User: The target is a PqqD family chaperone of lasso peptide biosynthesis, from Nocardiopsaceae, and the binder is a nanobody.

Target sequence: MLRLPDHVALTATGDGAMLLDTRTGRVFHLNTTGHHALLGALAGGPDGAARRLRERYGITAERARSDAAAVLAALAQHHLLVESAL

Starting nanobody: QVQLVESGGGLVQPGGSLRLSCAASGRTIGLYNMNWVRQPPGKGLEWVSGISPNGGTTTYADSVEGRFTIIRDNDKKMVYLQMTSLKTEDTAVYYCAKGKYWFITELPAYEGQGTQVTVSS

Backbone model:
């Protein structure tokens, strides 16, 4: 399952969301698309991210999957998203 | 490596205008999404505006849309924020930030000094 690490805080904003890595003090802004992809991923993994983008933006399943994958890969690269064994 | 230096802030009256500058040193900025963020007194960071690498797409927070314009000049390694119709709630320290991806921006709150904008009577 995909989750935020315990040391990463997520705060919704009017224009997306803020992520704070409390170990390093690094701060990130997600735009609205990135925020919805993250929420979908936390609820239902990569498929949940893609489904949420399809629902919010009315795009094709292939485009939603591609955009979701890009968001999730970038979050993982920044250590803002991890996979747990469950 | 890219280092970013903000300038152009100051004290203005409500309704006034300012143009902020962000000068990059080191590597070119032409590969990055560039953004303005701000920190109002006693509040957290707030995203303001973004511009794509070639300048073809600009985005704005709802609170500033129609009043602020983001501009880039990749040859001079400059990003600008043209602010008009300034309001007291625009009072903040303003920072520029680069991002590799269009959907996420790392904020350089500890690396840059920002530029102070104060809108007061």
């Amino acid at each position: 399952m995909l989750r935020l690490p315990d040391h990463v805080a997520l705060t919704a904003t009017g224009d997306g969301a803020m992520l704070l890595d409390t170990r390093t003090g690094r701060v990130f802004h997600l735009n609205t698309t990135g925020h919805h992809a993250l929420l979908g991923a936390l609820a239902g993994g990569p498929d949940g991210a893609a489904r949420r983008l399809r629902e919010r933006y009315g795009i094709t399943a292939e485009r939603a999957r591609s955009d979701a994958a890009a968001v999730l890969a970038a979050l993982a690269q920044h250590h803002l998203l991890v996979e747990s064994a469950l | 490596q890219v280092q970013l230096v903000e300038s152009g802030g100051g004290l203005v009256q409500p309704g006034g205008s300012l143009r902020l500058s962000c000068a990059a040193s080191g590597r070119t900025i032409g590969l990055y999404n560039m953004n303005w963020v701000r920190q109002p007194p006693g509040k957290g960071l707030e995203w303001v505006s973004g511009i794509s690498p070639n300048g073809g797409t600009t985005t704005y927070a709802d609170s500033v849309e129609g009043r602020f314009t983001i501009i880039r000049d990749n040859d001079k390694k400059m990003v600008y924020l043209q602010m008009t119709s300034l309001k007291t709630e625009d009072t903040a320290v303003y920072y520029c930030a680069k991002g590799k991806y269009w959907f996420i921006t790392e904020l350089p709150a500890y690396e840059g000094q920002g530029t102070q904008v104060t809108v007061s009577s």

Where do they meet?

Model: The site combines a target strand, around Arg26 to Leu30, with the adjoining Asn31 and Thr33 and a helix face from Ala70 to His78. The nanobody's CDR3 loop pairs with that strand, backbone to backbone. Numbering is sequential along each chain, with no antibody scheme. All structures and outcomes here are computed predictions, unverified by measurement.

User: Binder Glu106 forms a salt bridge with target Arg26 and touches Phe28, while binder Leu107 contacts target Met18 and Val27. How is Glu106Trp/Leu107Tyr predicted to fare against the starting design?

Model: Far worse, so the start remains the current lead. No reliable pose emerges. Losing the salt bridge and adding two bulky rings could both contribute.

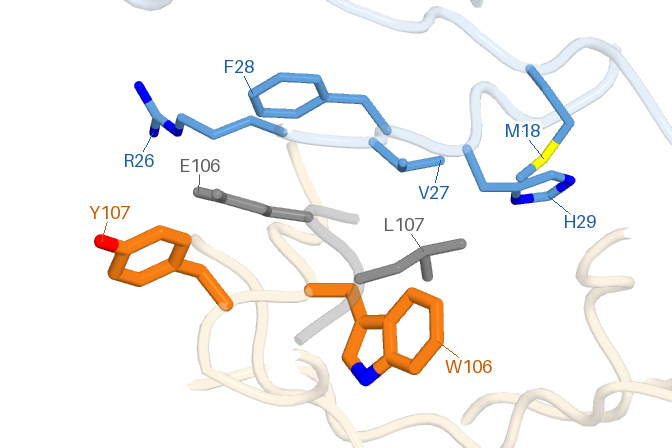
Glu106Trp/Leu107Tyr is overlaid on the earlier pose, with old side chains gray, new ones orange, and target residues, including Met18, Arg26 and Phe28, blue. Each close-up shows one of several predicted models, with close polar atoms joined by dashes; the text counts only contacts that most of the models share.

User: Binder Trp102 rests against target Asn31 and Thr33. Does Trp102Ser/Leu107Tyr strengthen the binder's hold?

Model: No, predicted binding gets much weaker, and the binder's placement is uncertain. Tyrosine at 107 is common to both designs and may fit poorly, though serine also gives up tryptophan's broad surface.

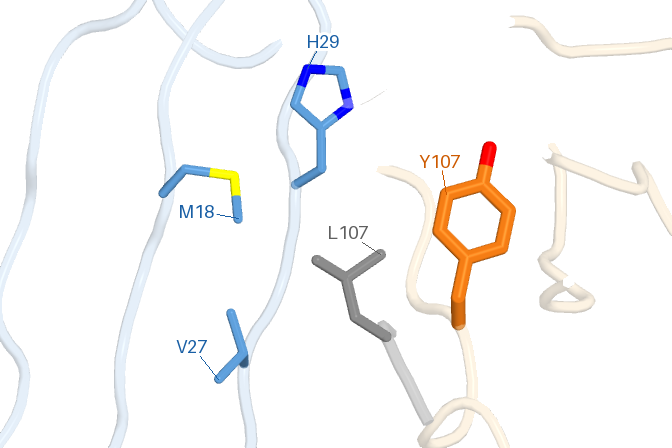
Leu107Tyr is overlaid on the earlier pose beside target Met18, Val27 and His29.

User: Binder Ile104 touches target Phe28 and Leu30, and binder Thr105 pairs its backbone with target His29. Does Ile104Leu/Thr105Val make the binder less effective?

Model: No, it is predicted to be far more effective, and becomes the current lead. Leu104 keeps the same partners, while Val105 retains the backbone bond and now also nestles against His29. Binder Asp62 gains a backbone hydrogen bond to target Asp15. Swapping threonine's hydroxyl for a methyl may improve packing while preserving a strand-friendly shape, but either change could be responsible.

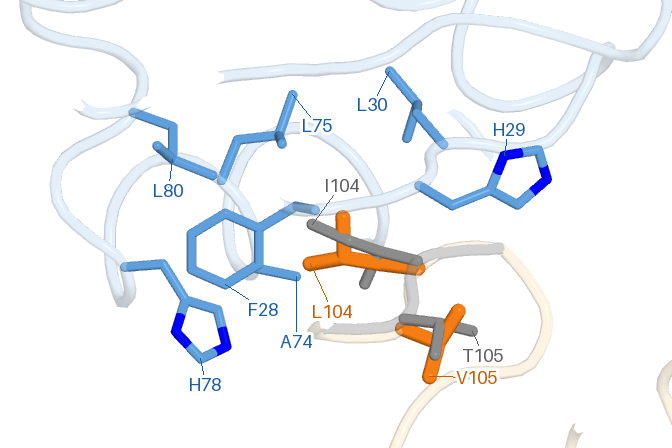
Ile104Leu/Thr105Val is shown with target Phe28, His29, Leu30 and Leu75.

User: Binder Gly56 has no lasting target contact, unlike Trp102 on target Asn31 and Thr33. Suppose Gly56Arg/Trp102Glu enters this new lead. What happens to binding?

Model: It is expected to weaken greatly. Arg56 finds no steady partner, and Glu102 only grazes Asn31. Lost tryptophan packing is the likelier cause.

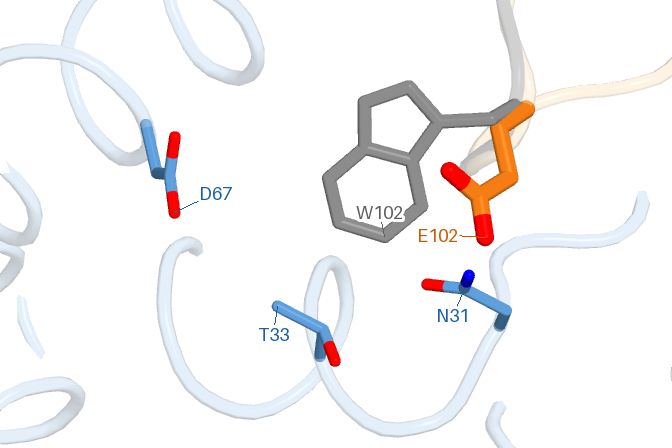
Trp102Glu is shown with target Asn31, Thr33 and Asp67.

User: Binder Leu31 also lacks a steady contact. How does Leu31Ser/Trp102Glu compare with the current lead?

Model: It fares far worse in the prediction. Ser31 stays unengaged and Glu102 again just brushes target Asn31, although binder Leu104 gains contact with target His78. The shared glutamate is the suspect: it removes the ring and may place negative charge near target Asp67.

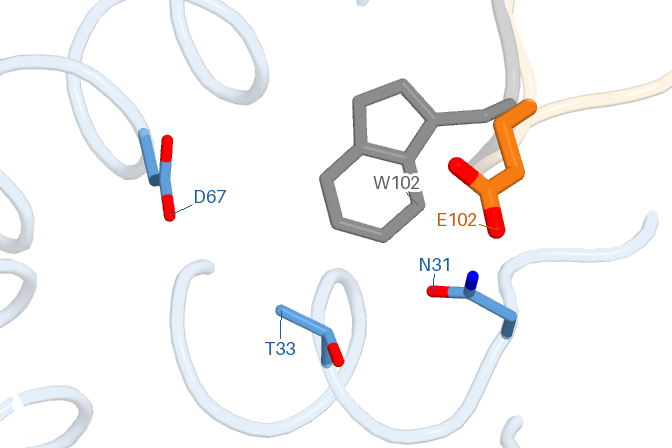
Target Asn31, Thr33 and Asp67 appear around the Trp102Glu change.

User: Binder Leu104 lies against target Phe28 and Leu30, and binder Leu107 against target Met18 and Val27. Does Leu104Glu/Leu107Tyr strengthen the hold?

Model: No, modelled binding gets much weaker, with no dependable pose. Burying a charge among hydrophobic residues is probably costly, and the tyrosine may add to the penalty.

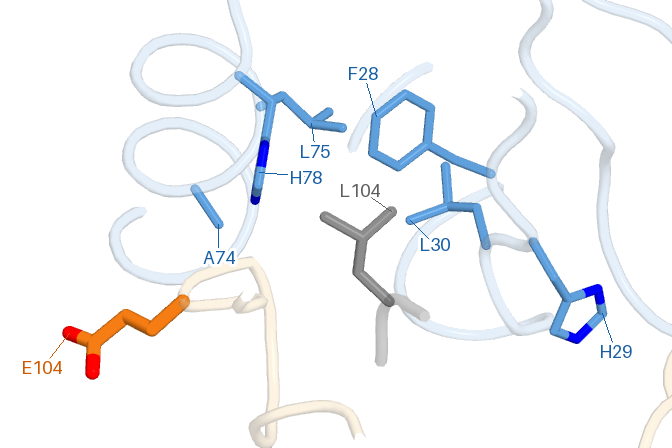
Leu104Glu is overlaid on the earlier pose near target Phe28, Leu30 and Leu75.

User: Binder Tyr101 touches target Ala74 and hydrogen-bonds to Gln77, while binder Val105 sits against target His29. Does Tyr101Phe/Val105Ile render the binder less effective?

Model: Yes, far less effective, as computed. Phe101 still touches Ala74 but lacks the hydroxyl that bonds to Gln77. Ile105 keeps valine's contacts. That points to the lost hydrogen bond, though isoleucine's extra bulk cannot be excluded.

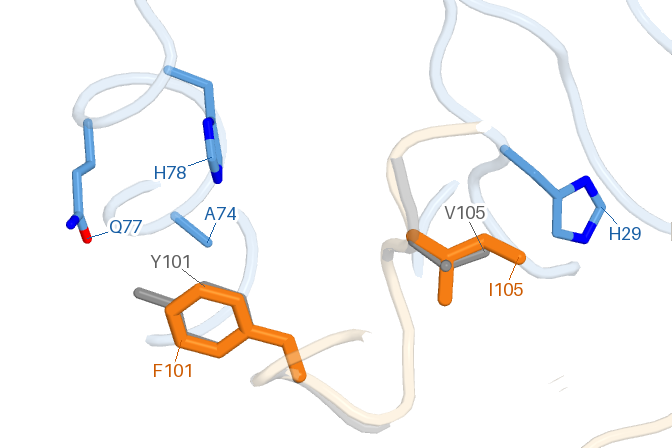
Tyr101Phe/Val105Ile is shown with target His29, Ala74, Gln77 and His78.

User: Suppose Trp102Glu/Glu106Leu replaces the ring on target Asn31 and Thr33 and the acid paired with target Arg26. What happens?

Model: Predicted binding weakens sharply, and no clear arrangement emerges. Leucine cannot form the salt bridge, which plausibly compounds the loss of tryptophan.

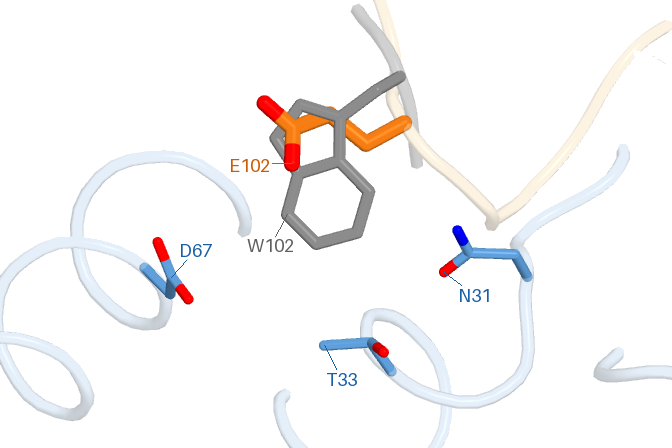
Trp102Glu is overlaid on the earlier pose by target Asn31, Thr33 and Asp67.

User: Glu106Arg/Leu107Ile alters that same acid and the leucine beside target Met18 and Val27. How does it fare against the current lead?

Model: Far worse, by prediction, with a pose too uncertain to read contacts from. Arginine would put a positive charge beside target Arg26, so repulsion is a reasonable guess.

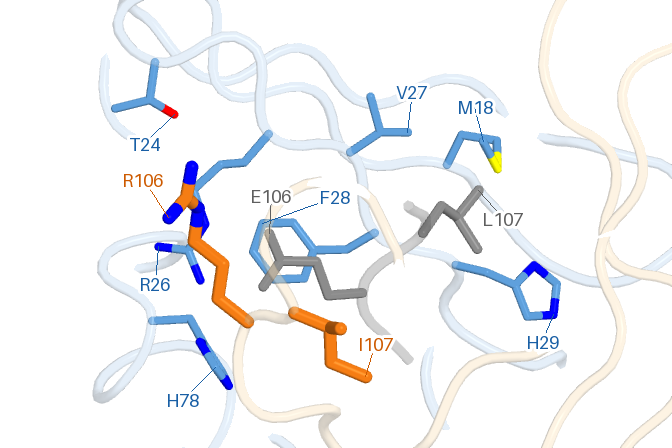
Glu106Arg/Leu107Ile is overlaid on the earlier pose with target Met18, Arg26, Val27 and Phe28.

User: Binder Phe103 covers target Ala70, Val71 and Ala74 and pairs its backbone with Asn31. Binder Tyr101 meets the same helix at Ala74 and Gln77. Does Tyr101Trp/Phe103Val strengthen binding?

Model: No, it is expected to get much weaker, and the binder has no trustworthy placement. Valine is probably too short to cover that helix patch, and tryptophan lacks tyrosine's hydroxyl.

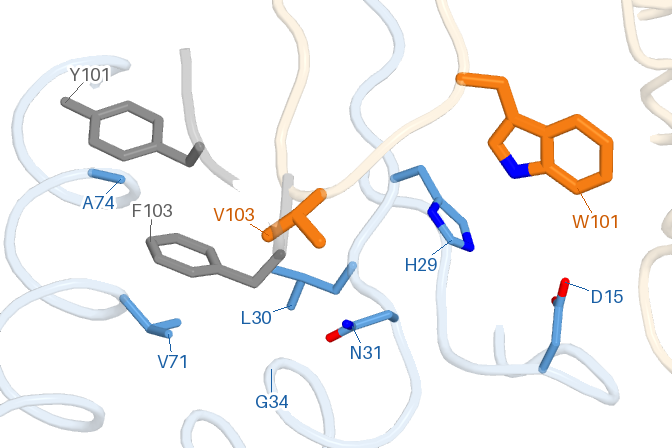
Tyr101Trp/Phe103Val is shown with target Asn31, Val71 and Ala74.

User: Leu104Phe/Leu107Ile replaces the leucine on target Phe28 and Leu30 and the one on target Met18 and Val27. Is the binder less effective?

Model: Yes, it is predicted to be less effective. Phe104 keeps its partners and also reaches target Leu75, His78 and Leu80. Ile107 holds Val27 but loses Met18, and binder Trp102 no longer presses against target Asn31. The larger ring or the altered branching may shift the loop, so touching more residues need not mean fitting better.

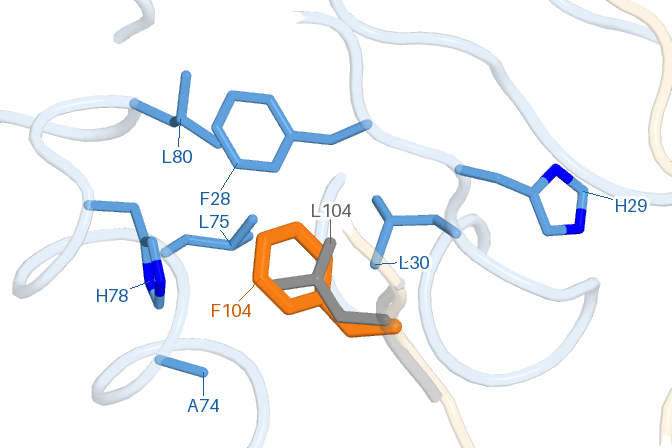
Leu104Phe is shown among target Phe28, Leu30, Leu75, His78 and Leu80.

User: Suppose Phe103Thr/Val105His replaces the ring on the target helix and the valine against target His29. What happens to binding?

Model: It is predicted to fall steeply, leaving no convincing pose. Small, polar threonine seems a poor match for the hydrophobic helix patch, and histidine may also disturb the strand pairing.

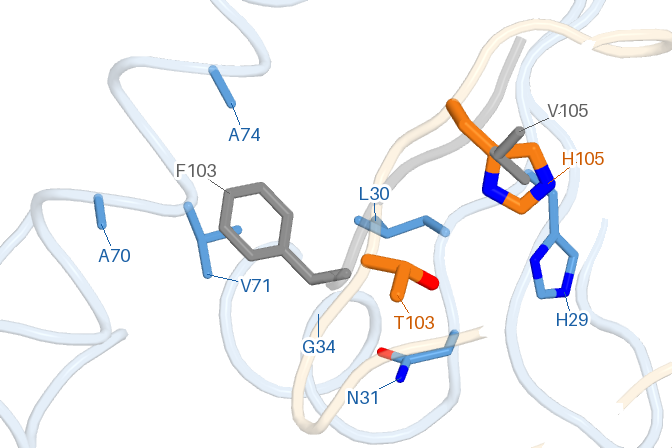
Phe103Thr/Val105His is shown with target His29, Ala70, Val71 and Ala74.

User: Trp102Ser/Val105Leu changes the side chains lying on target Asn31, Thr33 and His29. How does this design compare with the current lead?

Model: It fares worse in the prediction. Both positions keep their backbone hydrogen bonds but lose their packing, while binder Leu104 picks up target Ala74. Backbone bonding alone apparently does not make up for side-chain fit.

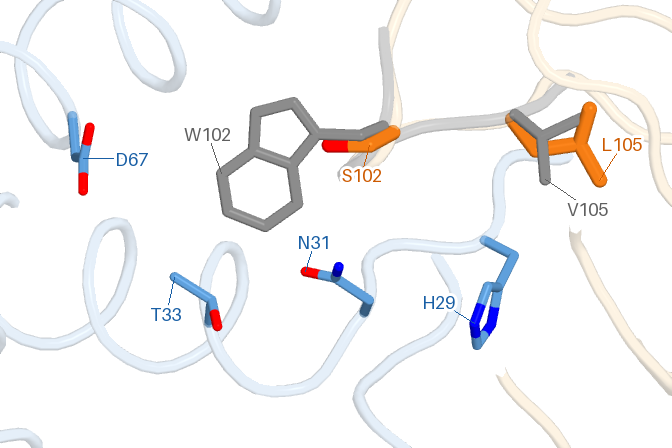
Trp102Ser/Val105Leu is shown with target His29, Asn31 and Thr33.

User: Neither Gly30 nor Pro108 in the binder touches the target consistently. Does Gly30Ser/Pro108Asn strengthen the hold?

Model: Yes, predicted binding strengthens greatly, and this becomes the current lead. Asn108 hydrogen-bonds to the backbone of target Gly25 and Val27 and leans on Arg26, while Ser30 makes no steady contact. Binder Leu107 gains target Phe28 but loses Met18, and binder Trp47 loses target Asp15. Asparagine's amide probably extends the bonding along the strand, though its effect is not isolated.

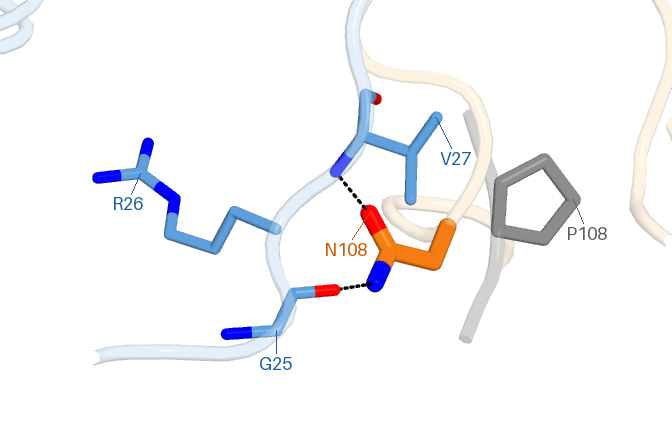
Pro108Asn is shown with target Gly25, Arg26 and Val27.

User: In this lead, binder Val105 touches target His29, and binder Glu106 pairs with target Arg26. Does Val105Gln/Glu106Gln make it less effective?

Model: Yes, far less effective, as modelled. Gln105 keeps only the backbone bond. Gln106 lies against target Arg26 and Phe28 without a salt bridge. Binder Leu104 and Leu107 gain target Ala74 and Met18 respectively, but this seems not to repay the lost charge pairing and valine packing.

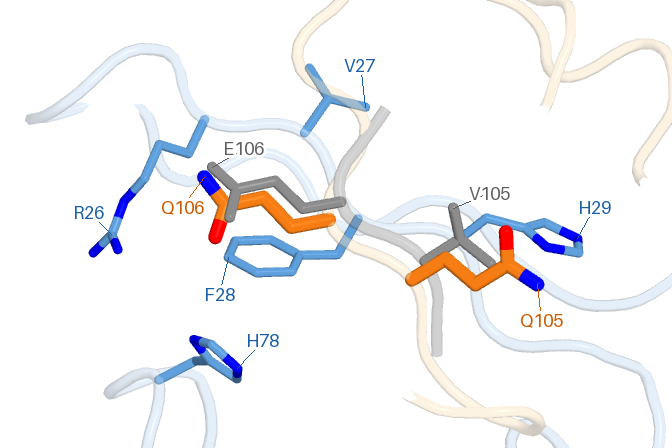
Val105Gln/Glu106Gln is shown with target Arg26, Phe28 and His29.

User: Suppose Trp102Glu/Glu106Gly replaces the tryptophan on target Asn31 and Thr33 and the glutamate on target Arg26 and Phe28. What happens?

Model: Binding is expected to weaken greatly, and the pose is unresolved. Both side chains' interactions are presumably lost, and glycine may loosen the loop.

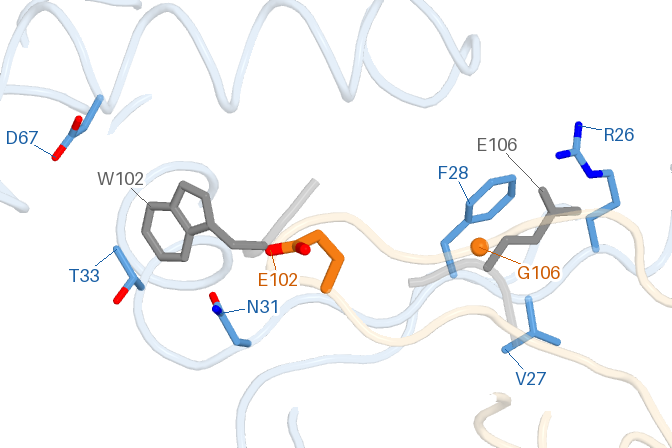
Trp102Glu/Glu106Gly is shown with target Arg26, Phe28, Asn31 and Thr33.

User: Which design is best overall?

Model: The one carrying Gly30Ser/Ile104Leu/Thr105Val/Pro108Asn. It is predicted to be far better than the start, with a confidently modelled interface.

Its sequence: QVQLVESGGGLVQPGGSLRLSCAASGRTISLYNMNWVRQPPGKGLEWVSGISPNGGTTTYADSVEGRFTIIRDNDKKMVYLQMTSLKTEDTAVYYCAKGKYWFLVELNAYEGQGTQVTVSS

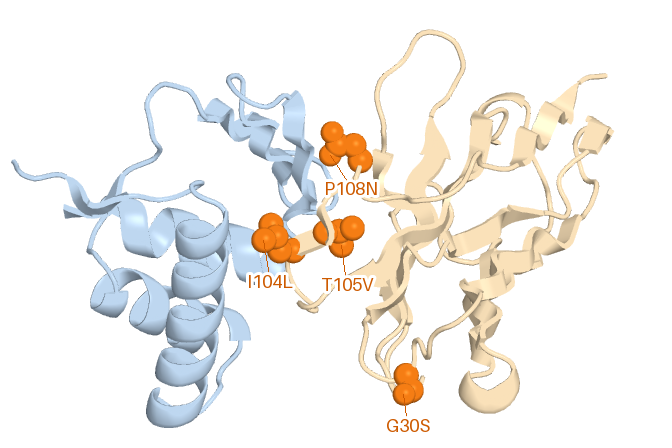
The whole final complex shows the target in pale blue and the binder in pale orange, with side chains that differ from the start as orange spheres.

User: What does this target want from a binder?

Model: The predictions favor a loop whose backbone at 103, 105 and 107 pairs with target Asn31, His29 and Val27, with binder Asn108 carrying the hydrogen bonding on to target Gly25. They favor three binder aromatics: Tyr101 with its hydroxyl toward target Gln77, Trp102 over target Asn31 and Thr33, and Phe103 on the helix. Moderate hydrophobic side chains suit the strand, with binder Leu104 near target Phe28 and Leu75, Val105 on target His29, and Leu107 along target Val27 to His29. Binder Glu106 supplies the negative charge for target Arg26.

They disfavor shrinking the aromatics, putting an acid at 102 or 104, removing or reversing the charge at 106, enlarging Val105, and placing tyrosine or isoleucine at 107. Because the changes all come in pairs, each single-position preference remains an inference.